The binder covered a mixed surface on a GNAT family N-acetyltransferase. At one side, a small hydrophobic patch of valine and alanine lay between helical arginines. At the other, a glycine-proline loop was flanked by glutamates.

Target sequence: MRIERPASVRQIVAAAGLFDAPPRREWAQEFLSAQGHHLFFAYEEEAGPEPVGFISGVETVHPDKGREMFLYELGVAGPYRRRGVARALIRALAGLAREHGCYGMWVGVDPENEPALAAYRSAGGVVDGPCTVVDWDLSDDTDDTDDAPAADPADGTR

Starting design, an 85-residue minibinder: SNMTLEEKEVLANKIVTEVYKMLKAGKSFDEIMEYISENMDFDDAEALEIIIEDAEELFNFNFTDEQKETLKEVIEKLKEKAAAQ

Predicted complex (target, then binder):
């Protein structure tokens, strides 16, 4: 198994099957250009050049706490689940977070999502919840903010 | 064809991933070329260029000398098709 960062918009667009929706070239370019935005792909020998999983994260800087990694998305293609791919991706993002001086990394997860919880625990995650998600719908016809993961300001110390 | 650039990039990844699997399975030049011809339009110059670029990256993978020779022949044939555009 190989964990790599995509070098180009083309690599992200070509991996459309891993994302919830097809990546748009404009947004992928913005993501790659943005400081503190990170994406890793996982590759397995049997899948060749097609990635079998991904993880994304965003660094946040808090004036009273410092730098923290927010794990935004994690996905593994169905045939490759339960092979340690998610754990390897989480460890790669956590490793980057340490290298960048983050004091912690966190993710929001539905407490009923047992497969996700198992993956996070297997990578050394400690469950610290539950918390309440509060959303503002700021969309119009084309807004893309409706699936933003929950942030817990009380957990931001980790 | 009327594919967007993004659709061509996704198609190229699918085709080259299958070529990788066929090479690993010991498929012949003819079998691989038949697959490619059934799954893309050789008159789509942009899609063909993307497939060639993606296929050239397959040399970074572990193949036998025979598999590498087959891959080389496939890429040479695709480049001939591209030059005929």
């Amino acid at each position: 198994m190989r964990i790599e960062r995509p070098a180009s918009v083309r690599q992200i667009v070509a991996a459309a099957g891993l994302f919830d929706a097809p990546p748009r070239r404009e947004w992928a370019q913005e993501f790659l250009s943005a400081q503190g935005h990170h994406l890793f792909f996982a590759y397995e020998e049997e899948a060749g050049p097609e990635p079998v999983g991904f993880i994304s994260g965003v660094e946040t800087v808090h004036p009273d706490k410092g730098r923290e990694m927010f794990l935004y998305e994690l996905g593994v293609a169905g045939p490759y689940r339960r092979r340690g791919v998610a754990r390897a991706l989480i460890r790669a993002l956590a490793g980057l977070a340490r290298e960048h001086g983050c004091y912690g990394m966190w993710v929001g997860v539905d407490p009923e999502n047992e497969p996700a919880l198992a993956a996070y625990r297997s990578a050394g995650g400690v469950v610290d919840g539950p918390c309440t998600v509060v959303d503002w719908d700021l969309s119009d016809d084309t807004d893309d903010t409706d699936d933003a993961p929950a942030a817990d300001p009380a957990d931001g110390t980790r | 064809s009327n594919m967007t650039l993004e659709e061509k990039e996704v198609l190229a990844n699918k085709i080259v991933t299958e070529v990788y699997k066929m090479l690993k399975a010991g498929k012949s030049f003819d079998e691989i070329m038949e697959y490619i011809s059934e799954n893309m339009d050789f008159d789509d110059a942009e899609a063909l260029e993307i497939i060639i670029e993606d296929a050239e990256e397959l040399f970074n993978f572990n193949f036998t000398d025979e598999q590498k020779e087959t891959l080389k022949e496939v890429i040479e044939k695709l480049k001939e098709k591209a030059a005929a555009q």

Binder helix 1 ran from target Arg25, past Val13 and Ala14, to the target's Glu45 to Glu50 segment. Helix 3 and the loop after it met target Arg10, Gly48 and Pro49. All structures and binding effects were computed rather than measured, with designs compared by a score for the modelled interface. Each step made substitutions in the running best, initially the starting design, and was judged against it.

## Step 1: T17N and K24L

Together, T17N and K24L in helix 1 were computed to be strongly unfavorable. Binder Thr17 had rested against target Glu50, and binder Lys24 had formed a salt bridge with target Glu45. The variant could not be placed reliably on the target. Leucine cannot replace that charge pair, but the effects of the two substitutions were not separated.

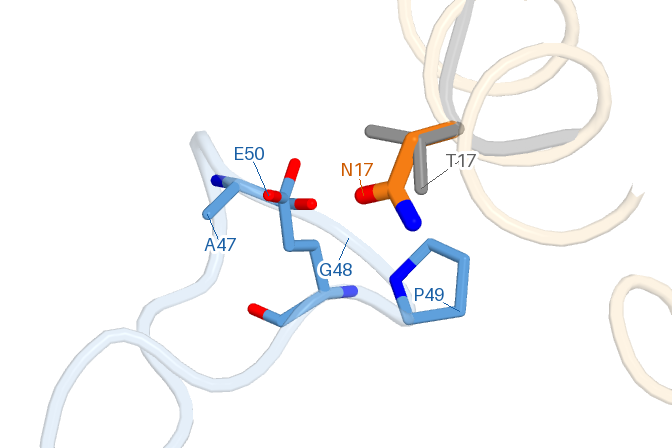
T17N near target Ala47 to Glu50, with the variant laid onto the earlier pose (old side chain gray, new one orange, target residues blue). Dashes in these pictures mark polar contacts in a single prediction; the text counts only contacts that most of the models share.

## Step 2: N13Y

N13Y was far inferior by the score. Binder Asn13, midway along helix 1, had lain against target Ala14, and with tyrosine the model found no dependable binding arrangement. A rigid aromatic ring may have been too bulky for a position so close to the target helix.

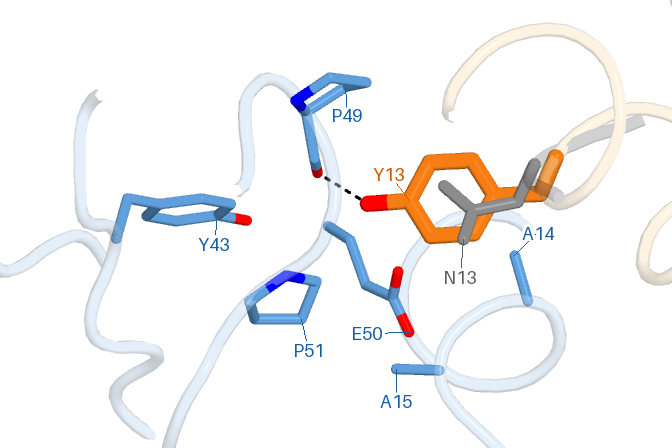
N13Y among target Ala14, Ala15, Tyr43 and Pro49 to Pro51.

## Step 3: I50Q

The helix 3 substitution I50Q was computed to be unfavorable. Binder Ile50 had packed against target Arg10, whereas the variant's placement was uncertain. Arginine carries its charge on a hydrocarbon stem, which a branched nonpolar side chain probably covered better than glutamine could.

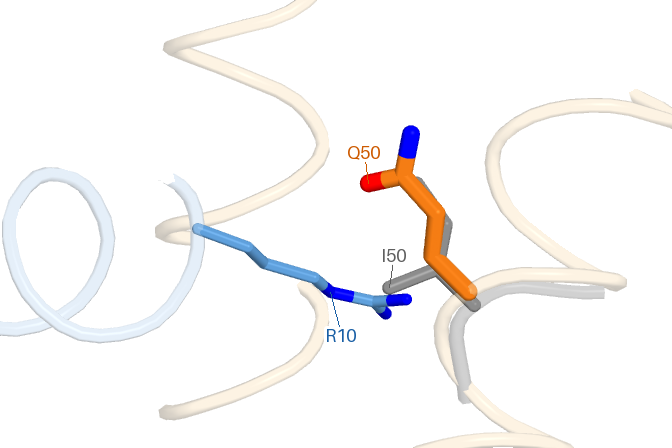
I50Q beside target Arg10.

## Step 4: Y20A

Y20A, in helix 1, gave a design that was markedly inferior by the score. Binder Tyr20 had hydrogen-bonded to the backbone and side chain of target Glu45 while lying over Gly48 and Pro49. Alanine offers neither the hydroxyl nor the broad ring, which may explain why no well-defined complex was predicted.

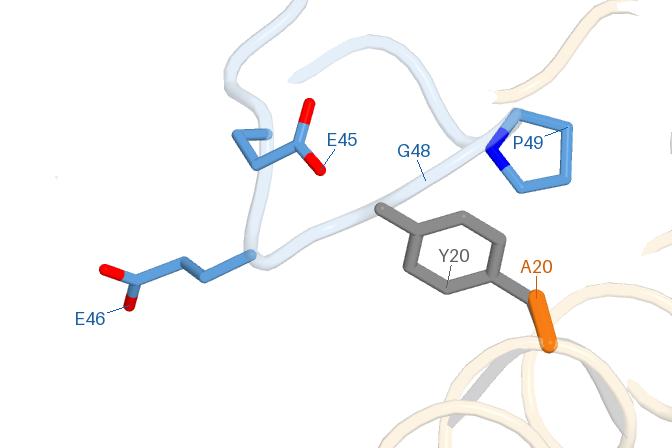
Y20A overlaid on the earlier pose, with target Glu45, Glu46, Gly48 and Pro49.

## Step 5: E9I

E9I, in helix 1, was computed to be favorable. Binder Glu9 had contacted target Arg10 and formed a salt bridge with target Arg25. Isoleucine gave up the bridge but packed against target Arg10, Val13 and Ala14. Covering this nonpolar patch appeared to be worth more than the exposed charge pair, even though binder Glu6 now lay near the like charge of target Glu26. The variant became the running best.

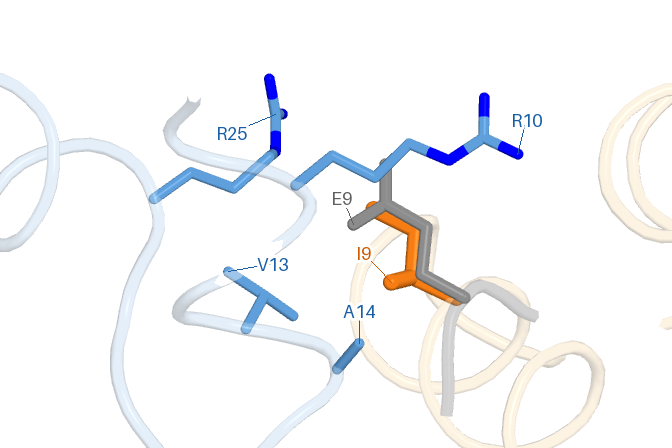
E9I with target Arg10, Val13, Ala14 and Arg25.

## Step 6: K21H

By the score, K21H was far inferior to the E9I design. Binder Lys21 in helix 1 had only grazed target Glu46, and histidine instead brushed target Ala21 and Trp27. Binder Asn13 lost a hydrogen bond to the target Ala14 backbone, binder Thr17 left target Glu50, and binder Glu6 no longer approached target Glu26. These scattered changes suggested that the whole binder had shifted.

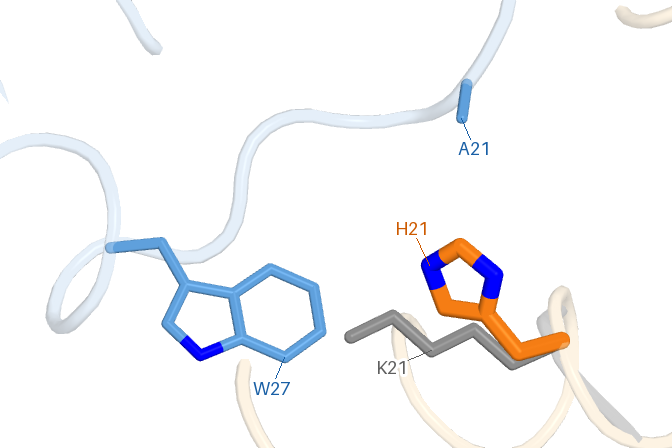
K21H near target Ala21 and Trp27, with the old binder laid onto the new pose.

## Step 7: L58F

L58F in helix 3 was computed to be highly unfavorable. Binder Leu58 had sat against target Pro49, and the phenylalanine variant had no trustworthy pose. Because binder Tyr20 and Phe61 already contacted the same proline, there may have been too little room for another ring.

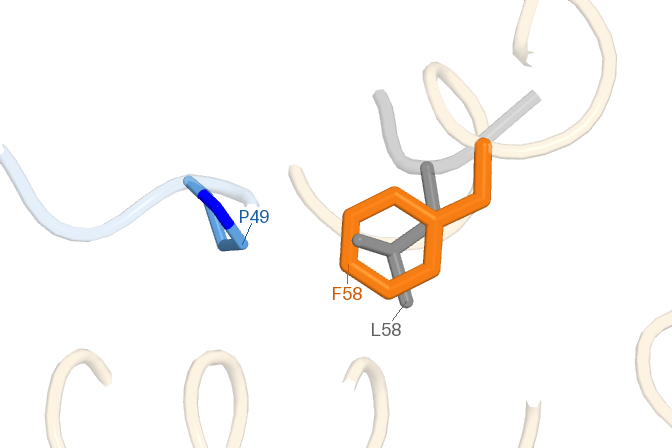
L58F beside target Pro49, with the variant superimposed on the earlier pose.

## Step 8: L5G

With L5G, the design was inferior by the score. Binder Leu5, near the start of helix 1, had packed against target Arg25, which glycine scarcely reached. The missing nonpolar contact was a likely cause, and glycine's low helix propensity may have added to it.

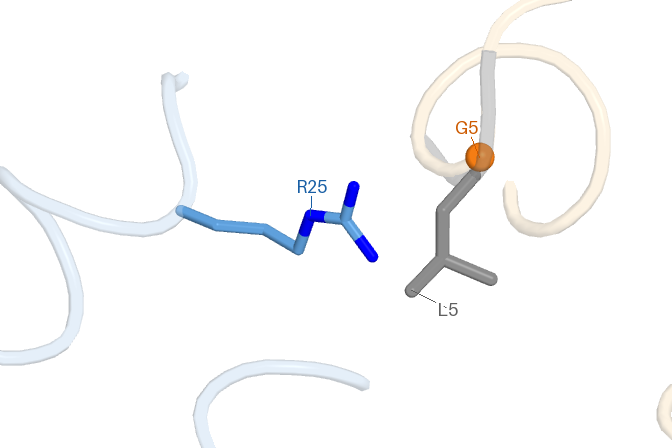
L5G next to target Arg25.

## Step 9: D41S and D54E

The pairing of D41S in a loop with D54E in helix 3 was computed to be strongly unfavorable. Binder position 41 made no persistent target contact before or after. Binder Asp54 had formed a salt bridge with target Arg10, but the longer glutamate made only marginal contact, and the backbone of binder Ile50 lost its hydrogen bond to that arginine. A looser hold on Arg10 could explain the result, although neither substitution was tested alone.

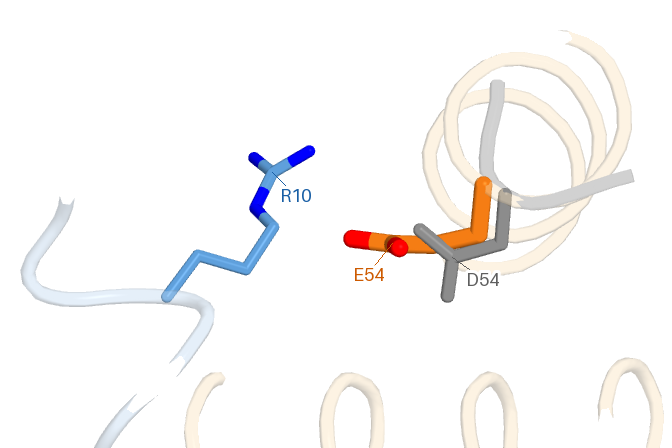
D54E alongside target Arg10.

## Step 10: E49Q and F61Y

E49Q combined with F61Y was far inferior by the score. Binder Glu49 in helix 3 had no lasting contact with the target, while binder Phe61, in the following loop, had covered target Gly48 and Pro49. The variant's pose was unresolved, so the contacts did not show whether the lost charge, the added hydroxyl or both were responsible.

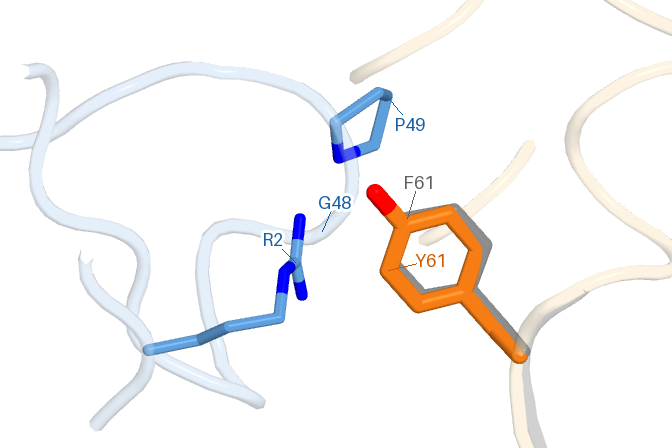
F61Y laid onto the earlier pose, with target Arg2, Gly48 and Pro49.

## Step 11: N13M and F61Y

N13M combined with F61Y was superior by the score. Binder Asn13 had contacted target Ala14 and hydrogen-bonded to its backbone. Methionine lost that bond but reached from Ala14 to target Pro49 and Glu50, so its flexible chain may have fitted a space that the tyrosine of step 2 could not. Binder Tyr61 kept phenylalanine's contacts with target Gly48 and Pro49. Neither substitution could be credited alone, and both joined E9I in the running best.

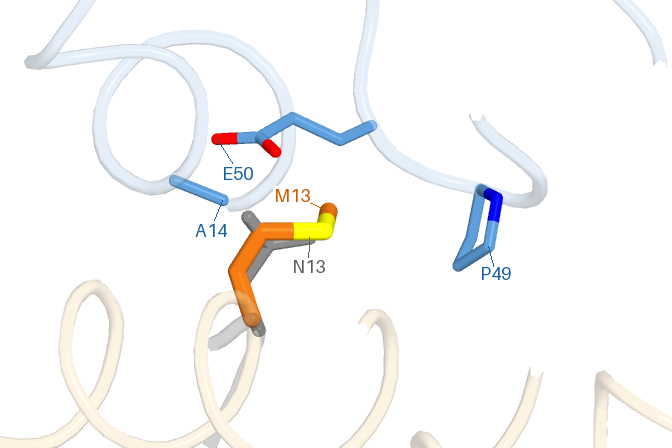
N13M with target Ala14, Pro49 and Glu50.

## Step 12: E6R

The charge reversal E6R in helix 1 was computed to be unfavorable. Binder Glu6 had packed against target Val13 and Arg25, engaging the latter through a salt bridge and a hydrogen bond to its backbone. Arginine touched target Val13 and Pro22 instead. Losing the Arg25 interactions apparently outweighed any relief of repulsion from target Glu26.

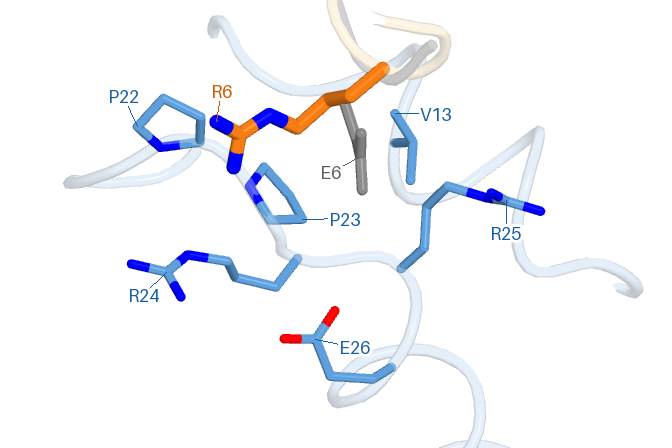
E6R near target Val13 and Pro22 to Glu26.

## Step 13: E6Q and V16F

A variant carrying E6Q and V16F, both in helix 1, was greatly inferior by the score. It could not be positioned with confidence. Glutamine removed the charge that binder Glu6 had paired with target Arg25, and phenylalanine added bulk where binder Val16 had lightly touched target Pro49. Either change could have disrupted the fit.

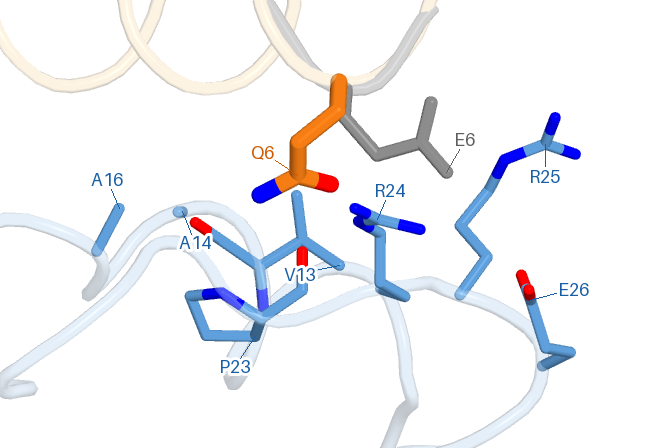
E6Q overlaid on the earlier pose, with target Val13, Ala14, Ala16 and Pro23 to Glu26.

## Step 14: D43E and D54E

D43E with D54E was computed to be about neutral, and the running best was retained. Binder loop position 43 had no stable target contact in either form. Binder Glu54 kept the salt bridge to target Arg10 this time, although hydrogen bonds from binder Tyr20 to the target Glu45 side chain and from the binder Ile50 backbone to Arg10 were lost. Set beside step 9, this suggested that tolerance of glutamate at position 54 depended on the rest of the sequence.

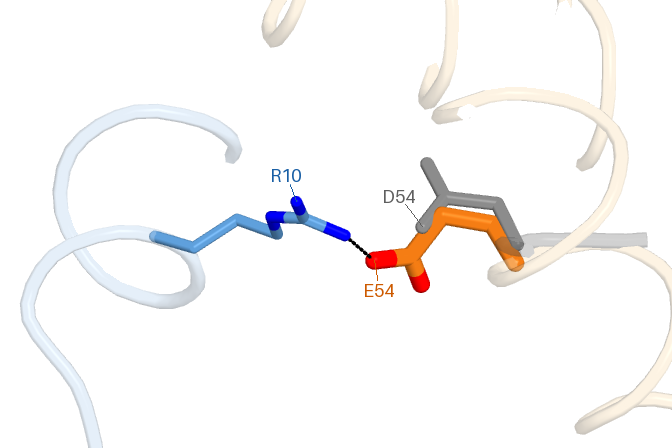
D54E and target Arg10.

## Step 15: I9E

Restoring the original residue with I9E was inferior by the score. Binder Glu9 regained its salt bridge with target Arg25 and touched target Arg10 and Val13, but lacked isoleucine's contact with Ala14. Binder Leu5 also came away from Arg25, and binder Glu6 no longer lay near target Glu26. As in step 5, nonpolar coverage seemed to matter more here than a charge pair.

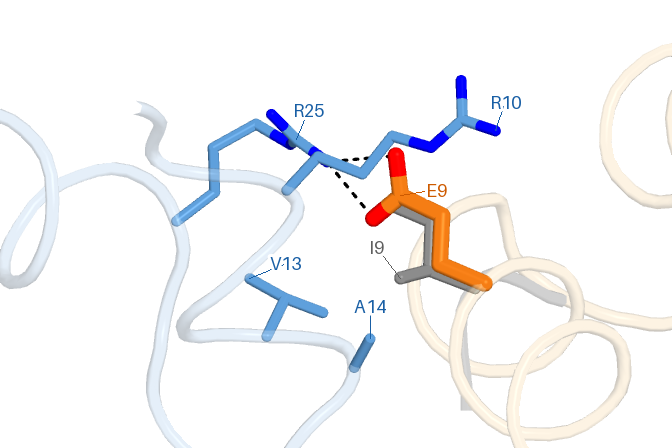
I9E among target Arg10, Val13, Ala14 and Arg25.

## Step 16: Y20R and L58Y

Y20R and L58Y were jointly computed to be very unfavorable. Binder Tyr20 had hydrogen-bonded to target Glu45 and covered Ala47, Gly48 and Pro49, with binder Leu58 also against the proline. No reliable complex emerged, even though arginine might have complemented the nearby target glutamates. The result was consistent with steps 4 and 7, in which removing the ring at position 20 and adding one at position 58 were each unfavorable.

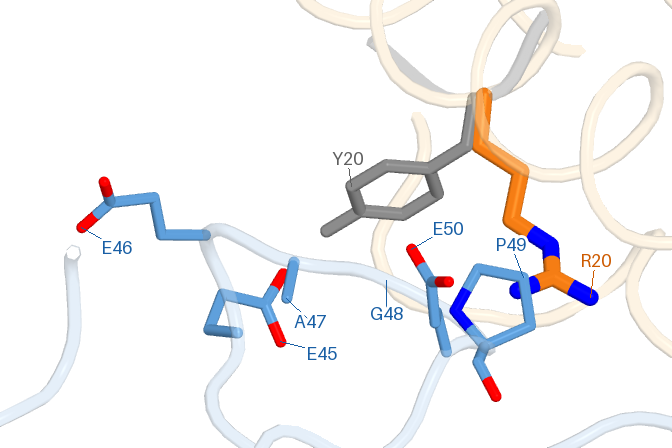
Y20R superimposed on the earlier pose, with target Glu45 to Glu50.

## The resulting design and the target's preferences

The best design overall carried E9I, N13M and F61Y. It was far superior to the starting design by the score, and its interface was predicted with confidence.

Final sequence: SNMTLEEKIVLAMKIVTEVYKMLKAGKSFDEIMEYISENMDFDDAEALEIIIEDAEELFNYNFTDEQKETLKEVIEKLKEKAAAQ

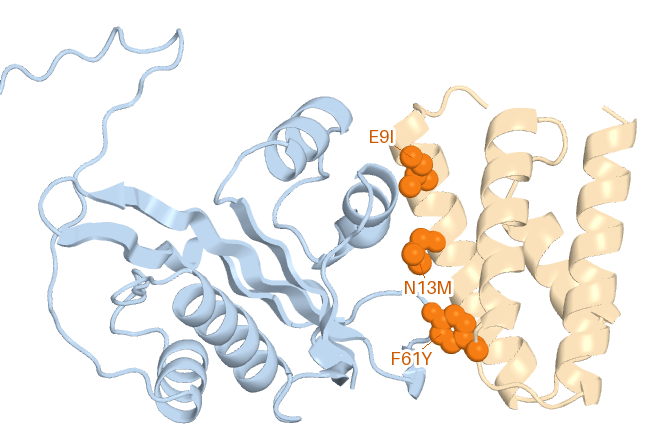
The final complex, with the target pale blue, the binder pale orange and the side chains changed by E9I, N13M and F61Y as orange spheres.

The predictions favored a nonpolar center on binder helix 1, with branched Ile9 and neighboring Val10 covering the patch around target Val13, and flexible Met13 reaching from target Ala14 to Pro49. Around the target's glycine-proline loop, they favored a hydrogen-bonding aromatic residue at binder position 20 and leucine at 58, with either phenylalanine or tyrosine able to pack at 61.

Complementary charges bordered this center in the favored model. Binder Glu6, supported by Leu5, engaged target Arg25. Binder Glu53 and Asp54, supported by Ile50, held target Arg10, and binder Lys24 paired with target Glu45. Of these charged binder positions, only 6 was tested alone.

The predictions argued against aromatic bulk at binder positions 13 and 58, truncation at 5 and 20, a positive charge at 6, glutamate at 9, glutamine at 50 and histidine at 21. Overall, they favored a binder that covered the target's nonpolar patches with closely fitting side chains and kept its salt bridges at the edges.